The target is the immunity protein Imm1 from Streptoalloteichus.

Target sequence: MTIEVMWRTVEDDRWREHRELIRDAESLARVVGLLEDPRVDGATAHHPSHEGFSEMVFGVRNGRGALFYTDAEGAWYTLGEDEEGGEEREPPVWFEVDFPPRAEVPAELVAVALDEYRQTGQRPTVVRWQPMEL

Starting minibinder sequence: RLEALDAEMQPLIEGYNPDFPKGELLFFYVKFKRLLKRVKMAKVKDEEDKELKEKMIEELKEEIEEVKEVIKRRQ

Computed backbone of the complex, before any changes:
Amino acid sequence: MTIEVMWRTVEDDRWREHRELIRDAESLARVVGLLEDPRVDGATAHHPSHEGFSEMVFGVRNGRGALFYTDAEGAWYTLGEDEEGGEEREPPVWFEVDFPPRAEVPAELVAVALDEYRQTGQRPTVVRWQPMEL
Amino acid sequence: RLEALDAEMQPLIEGYNPDFPKGELLFFYVKFKRLLKRVKMAKVKDEEDKELKEKMIEELKEEIEEVKEVIKRRQ
Repeated sequence: MTIEVMWRTVEDDRWREHRELIRDAESLARVVGLLEDPRVDGATAHHPSHEGFSEMVFGVRNGRGALFYTDAEGAWYTLGEDEEGGEEREPPVWFEVDFPPRAEVPAELVAVALDEYRQTGQRPTVVRWQPMEL
Repeated sequence: RLEALDAEMQPLIEGYNPDFPKGELLFFYVKFKRLLKRVKMAKVKDEEDKELKEKMIEELKEEIEEVKEVIKRRQ
């Protein structure tokens, strides 16, 4: 099973698009590692399903990341743990997606979730999810 | 760059149908919101570009609010 991953690098009001067809977990972990680069504005992933209503938007920073999953049934963000209740982190924005509070999980789980998505074409079960609110 | 964004916007507006199931309505809602952010960030080079940008922002905001209201009515 393959998925298409696309990410953008942003340089001086310009952006450059990068695409890769991913067929194994090692390649996914490598691409997820590339997202730590501050010039990267997250990524999208698409499974080769015949419907086309499935998309993953994700990013990584400082060893943590988040995913936004959409399909014909709905839209969800990852739900991480509330770490150190007194500290506030500004929620990330990747690929024009404003992530809600508490969306971040360890970057390793982002890679594992993407590999589950690659194998199943469905919303990953290895992470918790919160529904997108209007 | 605005012309390219306008070319993305028109098919989305034309393809949207308020009778779509909730999941598809959410799909269009997300696409409109992401496109709005891209339009807001786009550079303008003259007064015609600025006017086009403002019109595109207004149109996208109207679509976003319509989709949101349709979804809420189905709850």

All structures and outcomes described here are computed, and none comes from a binding measurement.

The first variant changes binder Lys37 to Arg and ranks about level with the starting design, which remains the working design. Lys37, in helix 2, rests against target Glu96 and forms a salt bridge with target Asp98. Arginine keeps both interactions and also reaches target Val93. Either long, positive side chain appears to suit this acidic loop, and the added contact brings no evident advantage.

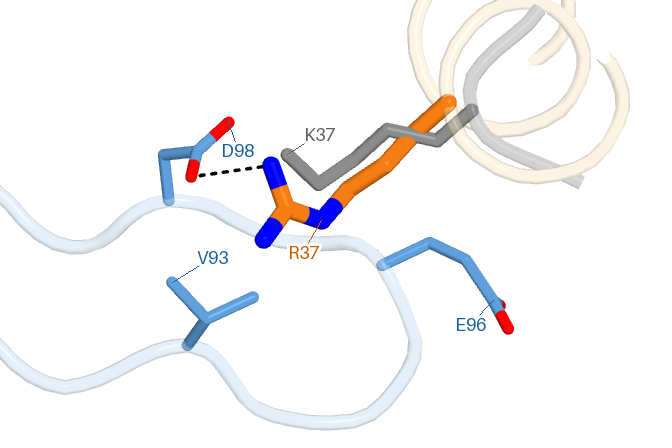
Binder Lys37 to Arg, with the old side chain in gray, the new one in orange and target Val93, Glu96 and Asp98 in blue. Here and below, any dashes link polar atoms that lie close in one sampled model; only those that persist from model to model count as bonds in the text.

Mutating binder Gly23 to Asp together with Glu24 to Gln is strongly disfavored by the calculation. In the working design, Gly23 of helix 2 grazes the target segment from Asp71 to Gly74, while Glu24 lies against target Phe53. The variant cannot be placed reliably on the target. Aspartate may crowd the segment and repel its acidic residues, although the effects of the two mutations are not separated.

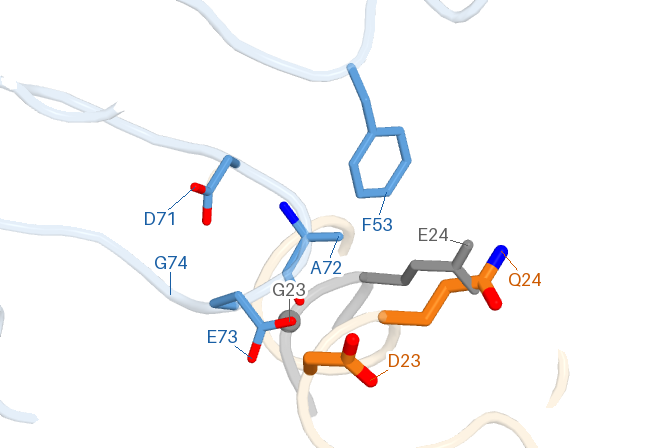
Binder Gly23 to Asp and Glu24 to Gln, shown with target Phe53 and Asp71 to Gly74.

With Tyr29 to Phe and Lys31 to Arg, both in helix 2, the binder's rank is essentially unchanged, and neither mutation is kept. Phenylalanine contacts target Met132 and Leu134 as tyrosine does, and arginine preserves the salt bridge to target Glu55. This suggests that the ring at position 29 matters more than its hydroxyl, and that either basic residue can serve at position 31.

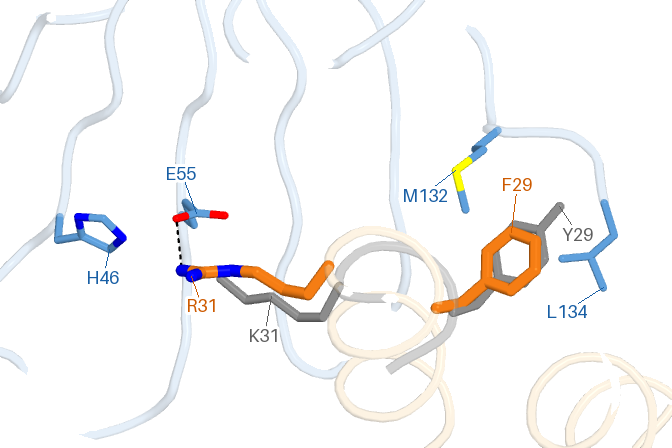
Binder Tyr29 to Phe and Lys31 to Arg, shown with target His46, Glu55, Met132 and Leu134.

Binder Gly23 to Lys ranks lower than the working design. Glycine's light contact with target Asp71 to Gly74 gives way to a complex too uncertain to interpret. A positive charge might be expected to complement target Asp71 and Glu73, so the result points toward a shortage of room for a side chain.

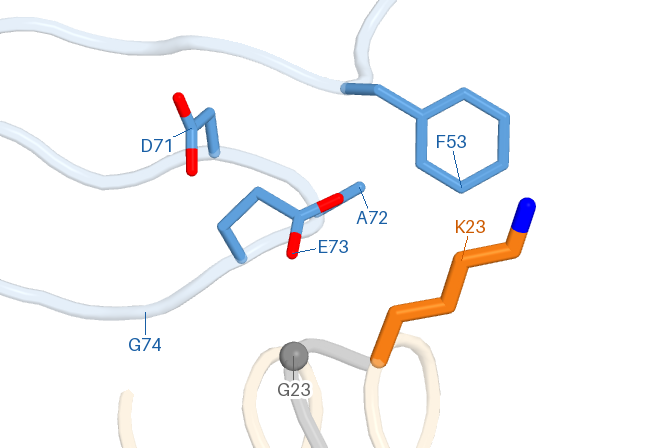
Binder Gly23 to Lys, shown with target Phe53 and Asp71 to Gly74.

Pairing binder Tyr29 to Phe with Lys43 to Arg makes no appreciable difference to the ranking, and the working design stands. The ring at position 29 again meets target Met132 and Leu134. In a binder loop, Lys43 forms a salt bridge with target Asp13, whereas Arg43 finds no lasting partner. Elsewhere, a hydrogen bond appears between the backbones of binder Gly23 and target Ala72. The salt bridge may be dispensable, or its loss may be offset by the new bond.

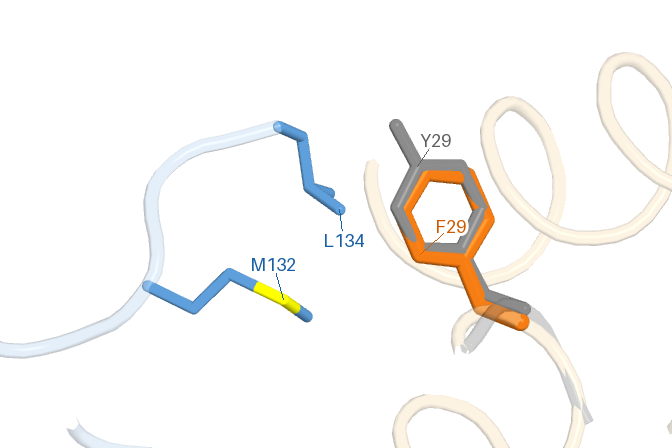
Binder Tyr29 to Phe, shown with target Met132 and Leu134.

Changing binder Gly23 to Glu ranks far lower. No dependable bound arrangement emerges, so any explanation rests on glycine's position beside target Asp71 to Gly74. Glutamate would bring both bulk and negative charge to this acidic segment, which may explain why it fares worse than lysine.

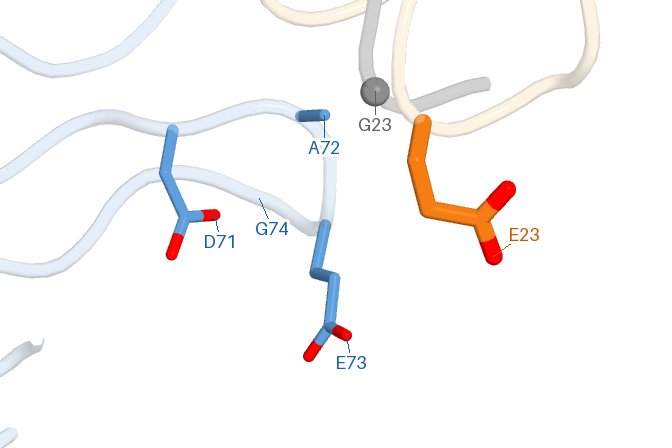
Binder Gly23 to Glu, shown with target Asp71, Ala72, Glu73 and Gly74.

Changing binder Arg34 to Gln ranks higher, and this variant becomes the working design. Arg34, in helix 2, forms a salt bridge with target Glu55, hydrogen bonds to the backbone of target Phe95 and lies along Glu96 and Val97. Glutamine gives up the salt bridge but retains the rest. Meanwhile, binder Gly23 gains a backbone hydrogen bond with target Ala72, binder Leu26 meets target Ala75, and binder Phe27 meets target Glu55. The shorter, neutral side chain may let the helix settle more closely against the target, which would outweigh the lost charge pair.

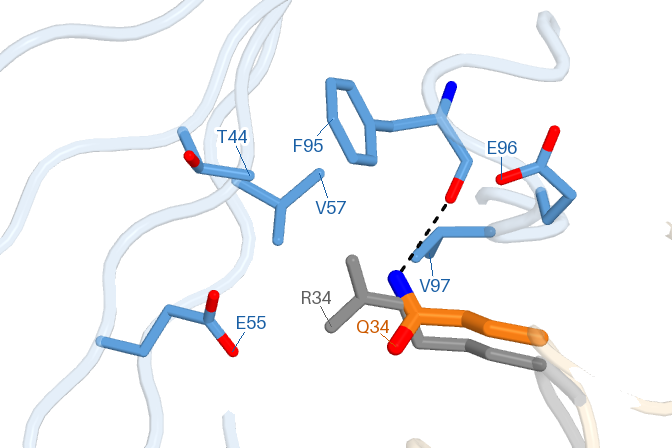
Binder Arg34 to Gln, shown with target Thr44, Glu55, Val57, Phe95, Glu96 and Val97.

On this background, binder Gly23 to Ser is heavily disfavored. Glycine now makes the backbone hydrogen bond to target Ala72, and the serine variant has no trustworthy placement on the target. Because serine is small and uncharged, charge repulsion cannot be the whole explanation at this position. The two backbones probably approach too closely to admit even a short side chain.

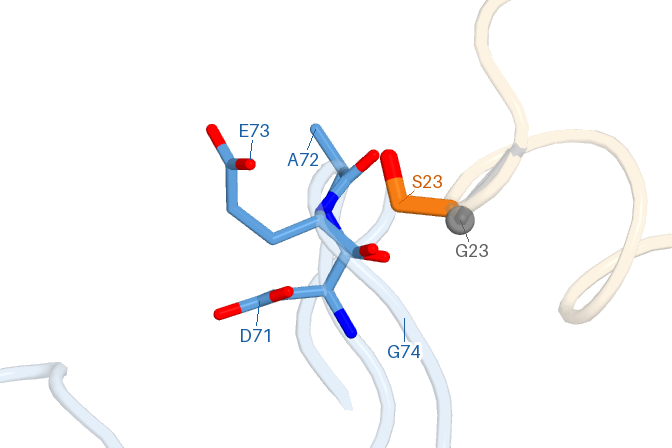
Binder Gly23 to Ser, with the variant superimposed on the earlier design's pose beside target Asp71 to Gly74.

A variant combining binder Gly23 to Tyr and Arg38 to His ranks far below the working design. Arg38, in helix 2, touches target Glu96 but also sits near the like charge of target Arg8. Histidine could ease that repulsion, but the modelled complex is too uncertain to show it. A large ring at position 23 plausibly blocks the backbone bond to target Ala72, in line with the other substitutions there, and the effect of His38 alone remains unknown.

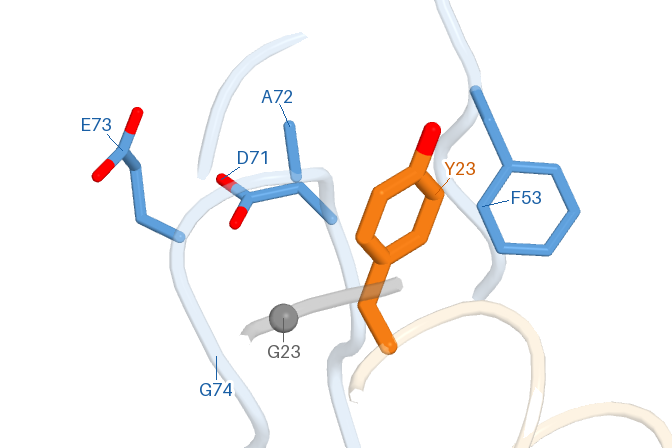
Binder Gly23 to Tyr, shown with target Phe53 and Asp71 to Gly74.

Binder Lys22 to Thr and Lys37 to Glu together lower the rank sharply. Lys22, in helix 2, only brushes target Ala72, and threonine makes no consistent contact. Glu37 still lies against target Glu96, but the salt bridge from this position to target Asp98 is gone. The interface also rearranges: binder Lys33 takes over the pairing with Asp98, binder Met41 reaches target Trp15, and binder Leu26 shifts from target Gly74 to Met132. Binder Gly23 loses its bond to target Ala72, and binder Phe27 leaves target Glu55. Reversing the charge beside an acidic loop is a likely cause, though a contribution from Thr22 cannot be excluded.

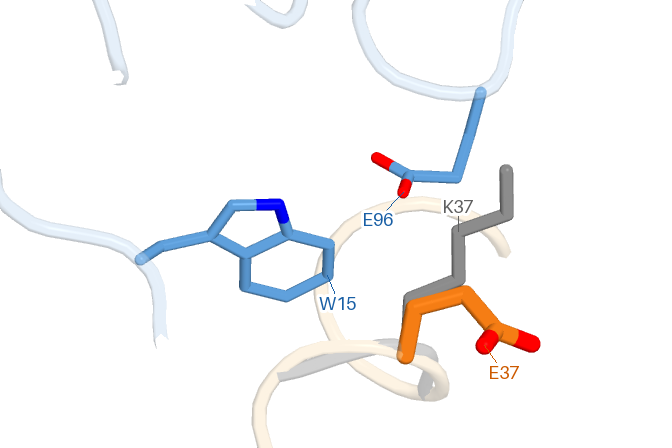
Binder Lys37 to Glu, with the old binder superimposed on the new pose beside target Trp15 and Glu96.

Binder Lys31 to Tyr is disfavored by the calculation. Lysine pairs with target Glu55, while tyrosine holds no stable contact with the target. Binder Pro21 and Leu26 gain contacts with target Ala72 and Met132, respectively, but binder Gln34 parts from target Val97 and binder Arg38 from target Glu96. Since arginine at position 31 is tolerated in an earlier variant, the missing positive charge is a reasonable explanation, especially now that position 34 no longer supplies one to Glu55.

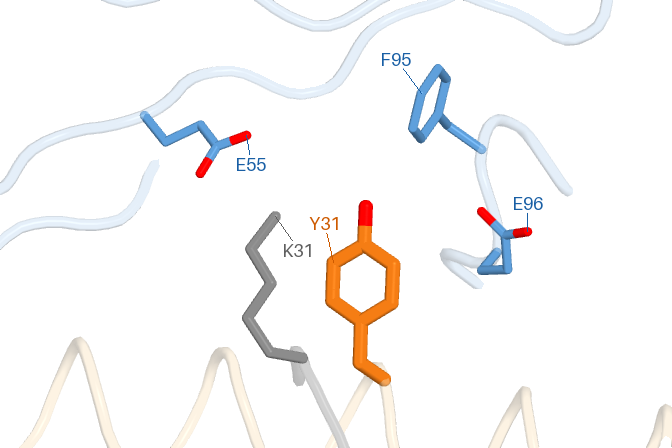
Binder Lys31 to Tyr, shown with target Glu55, Phe95 and Glu96.

When Phe28 to Ser and Val30 to Leu are introduced into helix 2, the binder ranks lower. In the working design, Phe28 leans on target Phe53, an aromatic contact that serine does not replace. Leucine touches target Phe68 and Met132, as valine does. New contacts link binder Pro21 to target Ala72, the binder Gly23 backbone to target Thr70, and binder Leu26 to target Met132. However, binder Lys31 loses its salt bridge to target Glu55, and binder Lys37 no longer rests on target Glu96. The missing ring, the larger residue at position 30, or both may shift the helix.

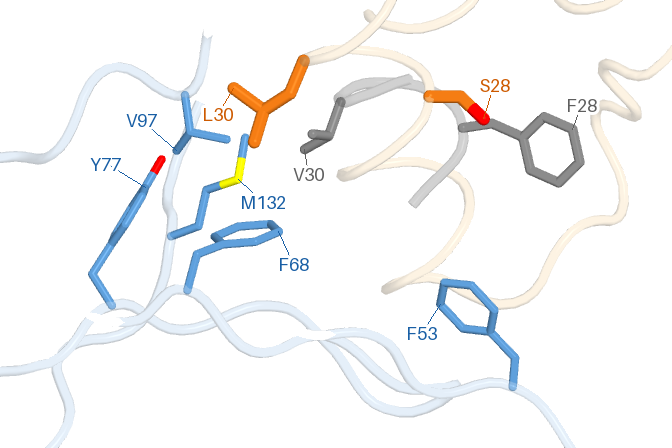
Binder Phe28 to Ser and Val30 to Leu, shown with target Phe53, Phe68, Tyr77, Val97 and Met132.

Phe20 to Asn, in the binder loop preceding helix 2, ranks below the working design. Neither residue makes a persistent contact with the target, so direct contacts do not explain the result. Binder Phe27 does lose its contact with target Glu55, which raises the possibility that Phe20 helps position the helix from within the binder.

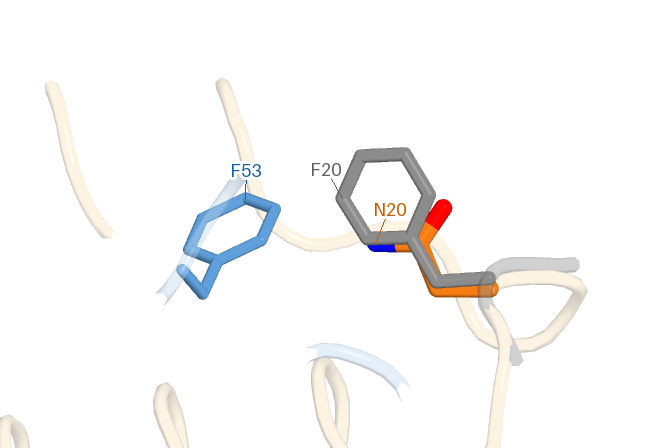
Binder Phe20 to Asn, shown with target Phe53.

Mutating binder Phe28 to Arg lowers the rank. The contact with target Phe53 disappears, and arginine finds no regular partner in its place. A new hydrogen bond from binder Lys37 to the backbone of target Glu96 is apparently insufficient compensation. This single mutation supports a preference for a hydrophobic ring at position 28, consistent with the variant containing Ser28.

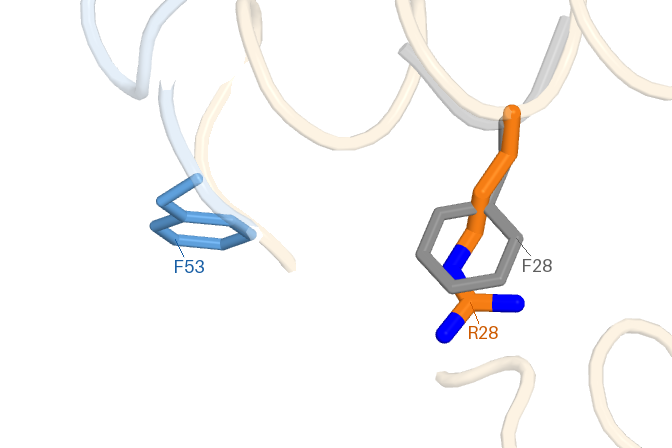
Binder Phe28 to Arg, shown with target Phe53.

Binder Val30 to Thr is favored by the calculation and joins Gln34 in the working design. Valine contacts target Phe68 and Met132, whereas threonine retains only Phe68. The contacts alone do not account for the gain, and no new hydrogen bond is seen. Threonine keeps valine's compact, branched shape while exchanging a methyl group for a hydroxyl, so the site may prefer a small residue with some polarity.

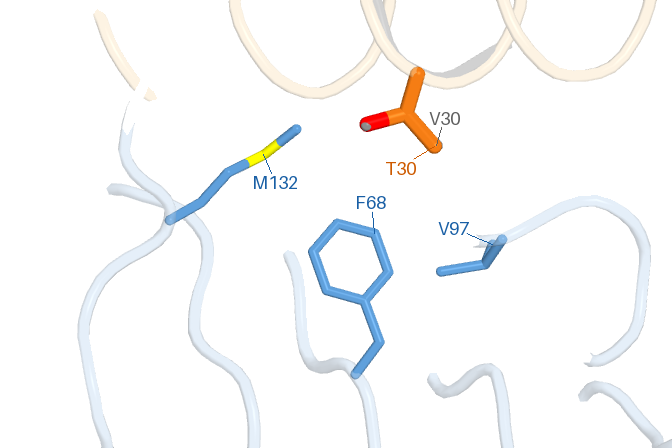
Binder Val30 to Thr, shown with target Phe68, Val97 and Met132.

Combining binder Phe27 to Tyr with Thr30 to Val gives a lower rank. Tyr27, in helix 2, meets target Phe53 and Glu55 just as phenylalanine does, and its hydroxyl adds no hydrogen bond to the target. Val30 recovers the contact with target Met132. Undoing the favored threonine could be enough to explain the decline, so the result says little about tyrosine itself.

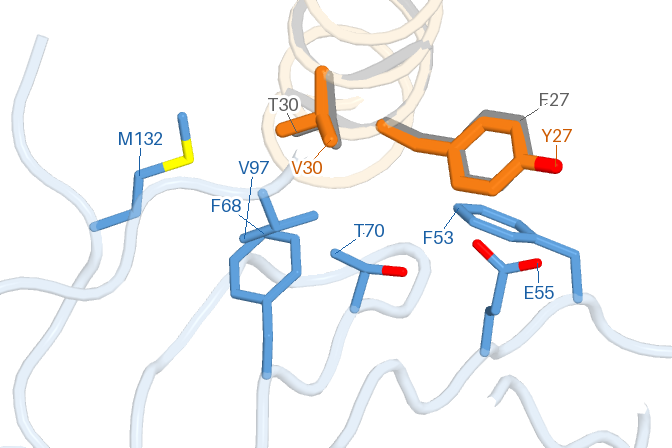
Binder Phe27 to Tyr and Thr30 to Val, shown with target Phe53, Glu55, Phe68, Thr70, Val97 and Met132.

Combining binder Phe27 to Trp with Lys68 to Ala gives a higher rank, and both mutations enter the working design. Tryptophan keeps the contacts with target Phe53 and Glu55, extends to target Thr70 and forms a hydrogen bond with Glu55. Binder Pro21 also comes to rest on target Ala72. Position 68, in helix 3, only skims target Leu134 as either lysine or alanine. The indole ring offers a broader surface and an NH donor suited to a carboxylate, making it a plausible source of the gain, but neither mutation is tested alone.

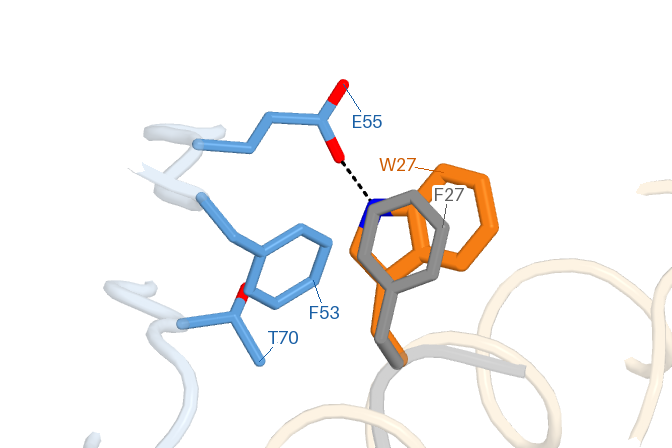
Binder Phe27 to Trp, shown with target Phe53, Glu55 and Thr70.

Binder Tyr29 to Arg ranks far lower than the working design. Tyrosine lies against target Met132 and Leu134, and with arginine the calculation settles on no reliable complex. Given that phenylalanine is tolerated here, these nonpolar target residues probably call for a hydrophobic partner and are poorly matched by a flexible, charged side chain.

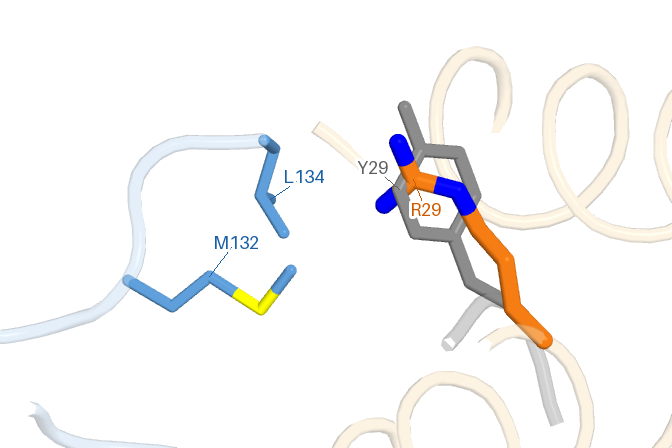
Binder Tyr29 to Arg, shown with target Met132 and Leu134.

The best design overall carries Phe27 to Trp, Val30 to Thr, Arg34 to Gln and Lys68 to Ala. It ranks far higher than the starting design, and its interface is predicted with confidence.

Final minibinder sequence: RLEALDAEMQPLIEGYNPDFPKGELLWFYTKFKQLLKRVKMAKVKDEEDKELKEKMIEELKEEIEEVAEVIKRRQ

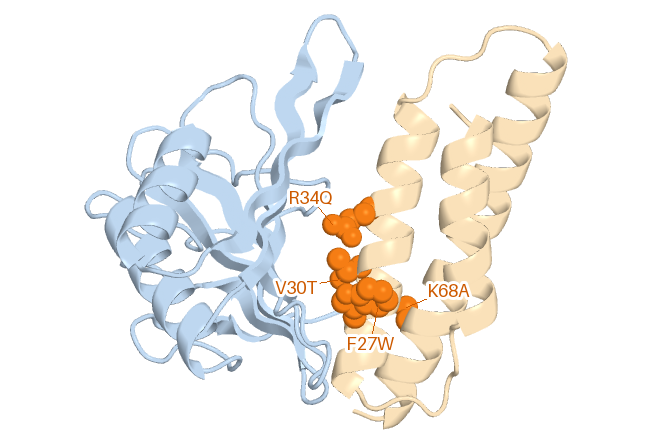
The whole final complex, with the target in pale blue, the binder in pale orange and the side chains that differ from the start as orange spheres.

Against Imm1, the predictions favor an interface carried mainly by binder helix 2, with glycine at position 23 so that the backbone can bond to target Ala72. Nonpolar contacts come from binder Leu26, against target Gly74, Ala75, Met132 and Leu134, and from tyrosine or phenylalanine at binder position 29, against Met132 and Leu134. Binder Ile71 in helix 3 also covers Leu134. The top design has tryptophan at position 27, spanning target Phe53, Glu55 and Thr70. Threonine is preferred to valine at binder position 30, beside target Phe68, and glutamine to arginine at position 34, beside the backbone of target Phe95. Positive side chains are favored at binder positions 31 and 37, where they pair with target Glu55 and Asp98.

The predictions argue against any side chain at binder position 23, arginine in place of the rings at 28 or 29, and loss of the positive charge at 31. They also favor keeping binder Phe20 despite its lack of direct contact and, on less isolated evidence, avoiding an acidic residue at position 37.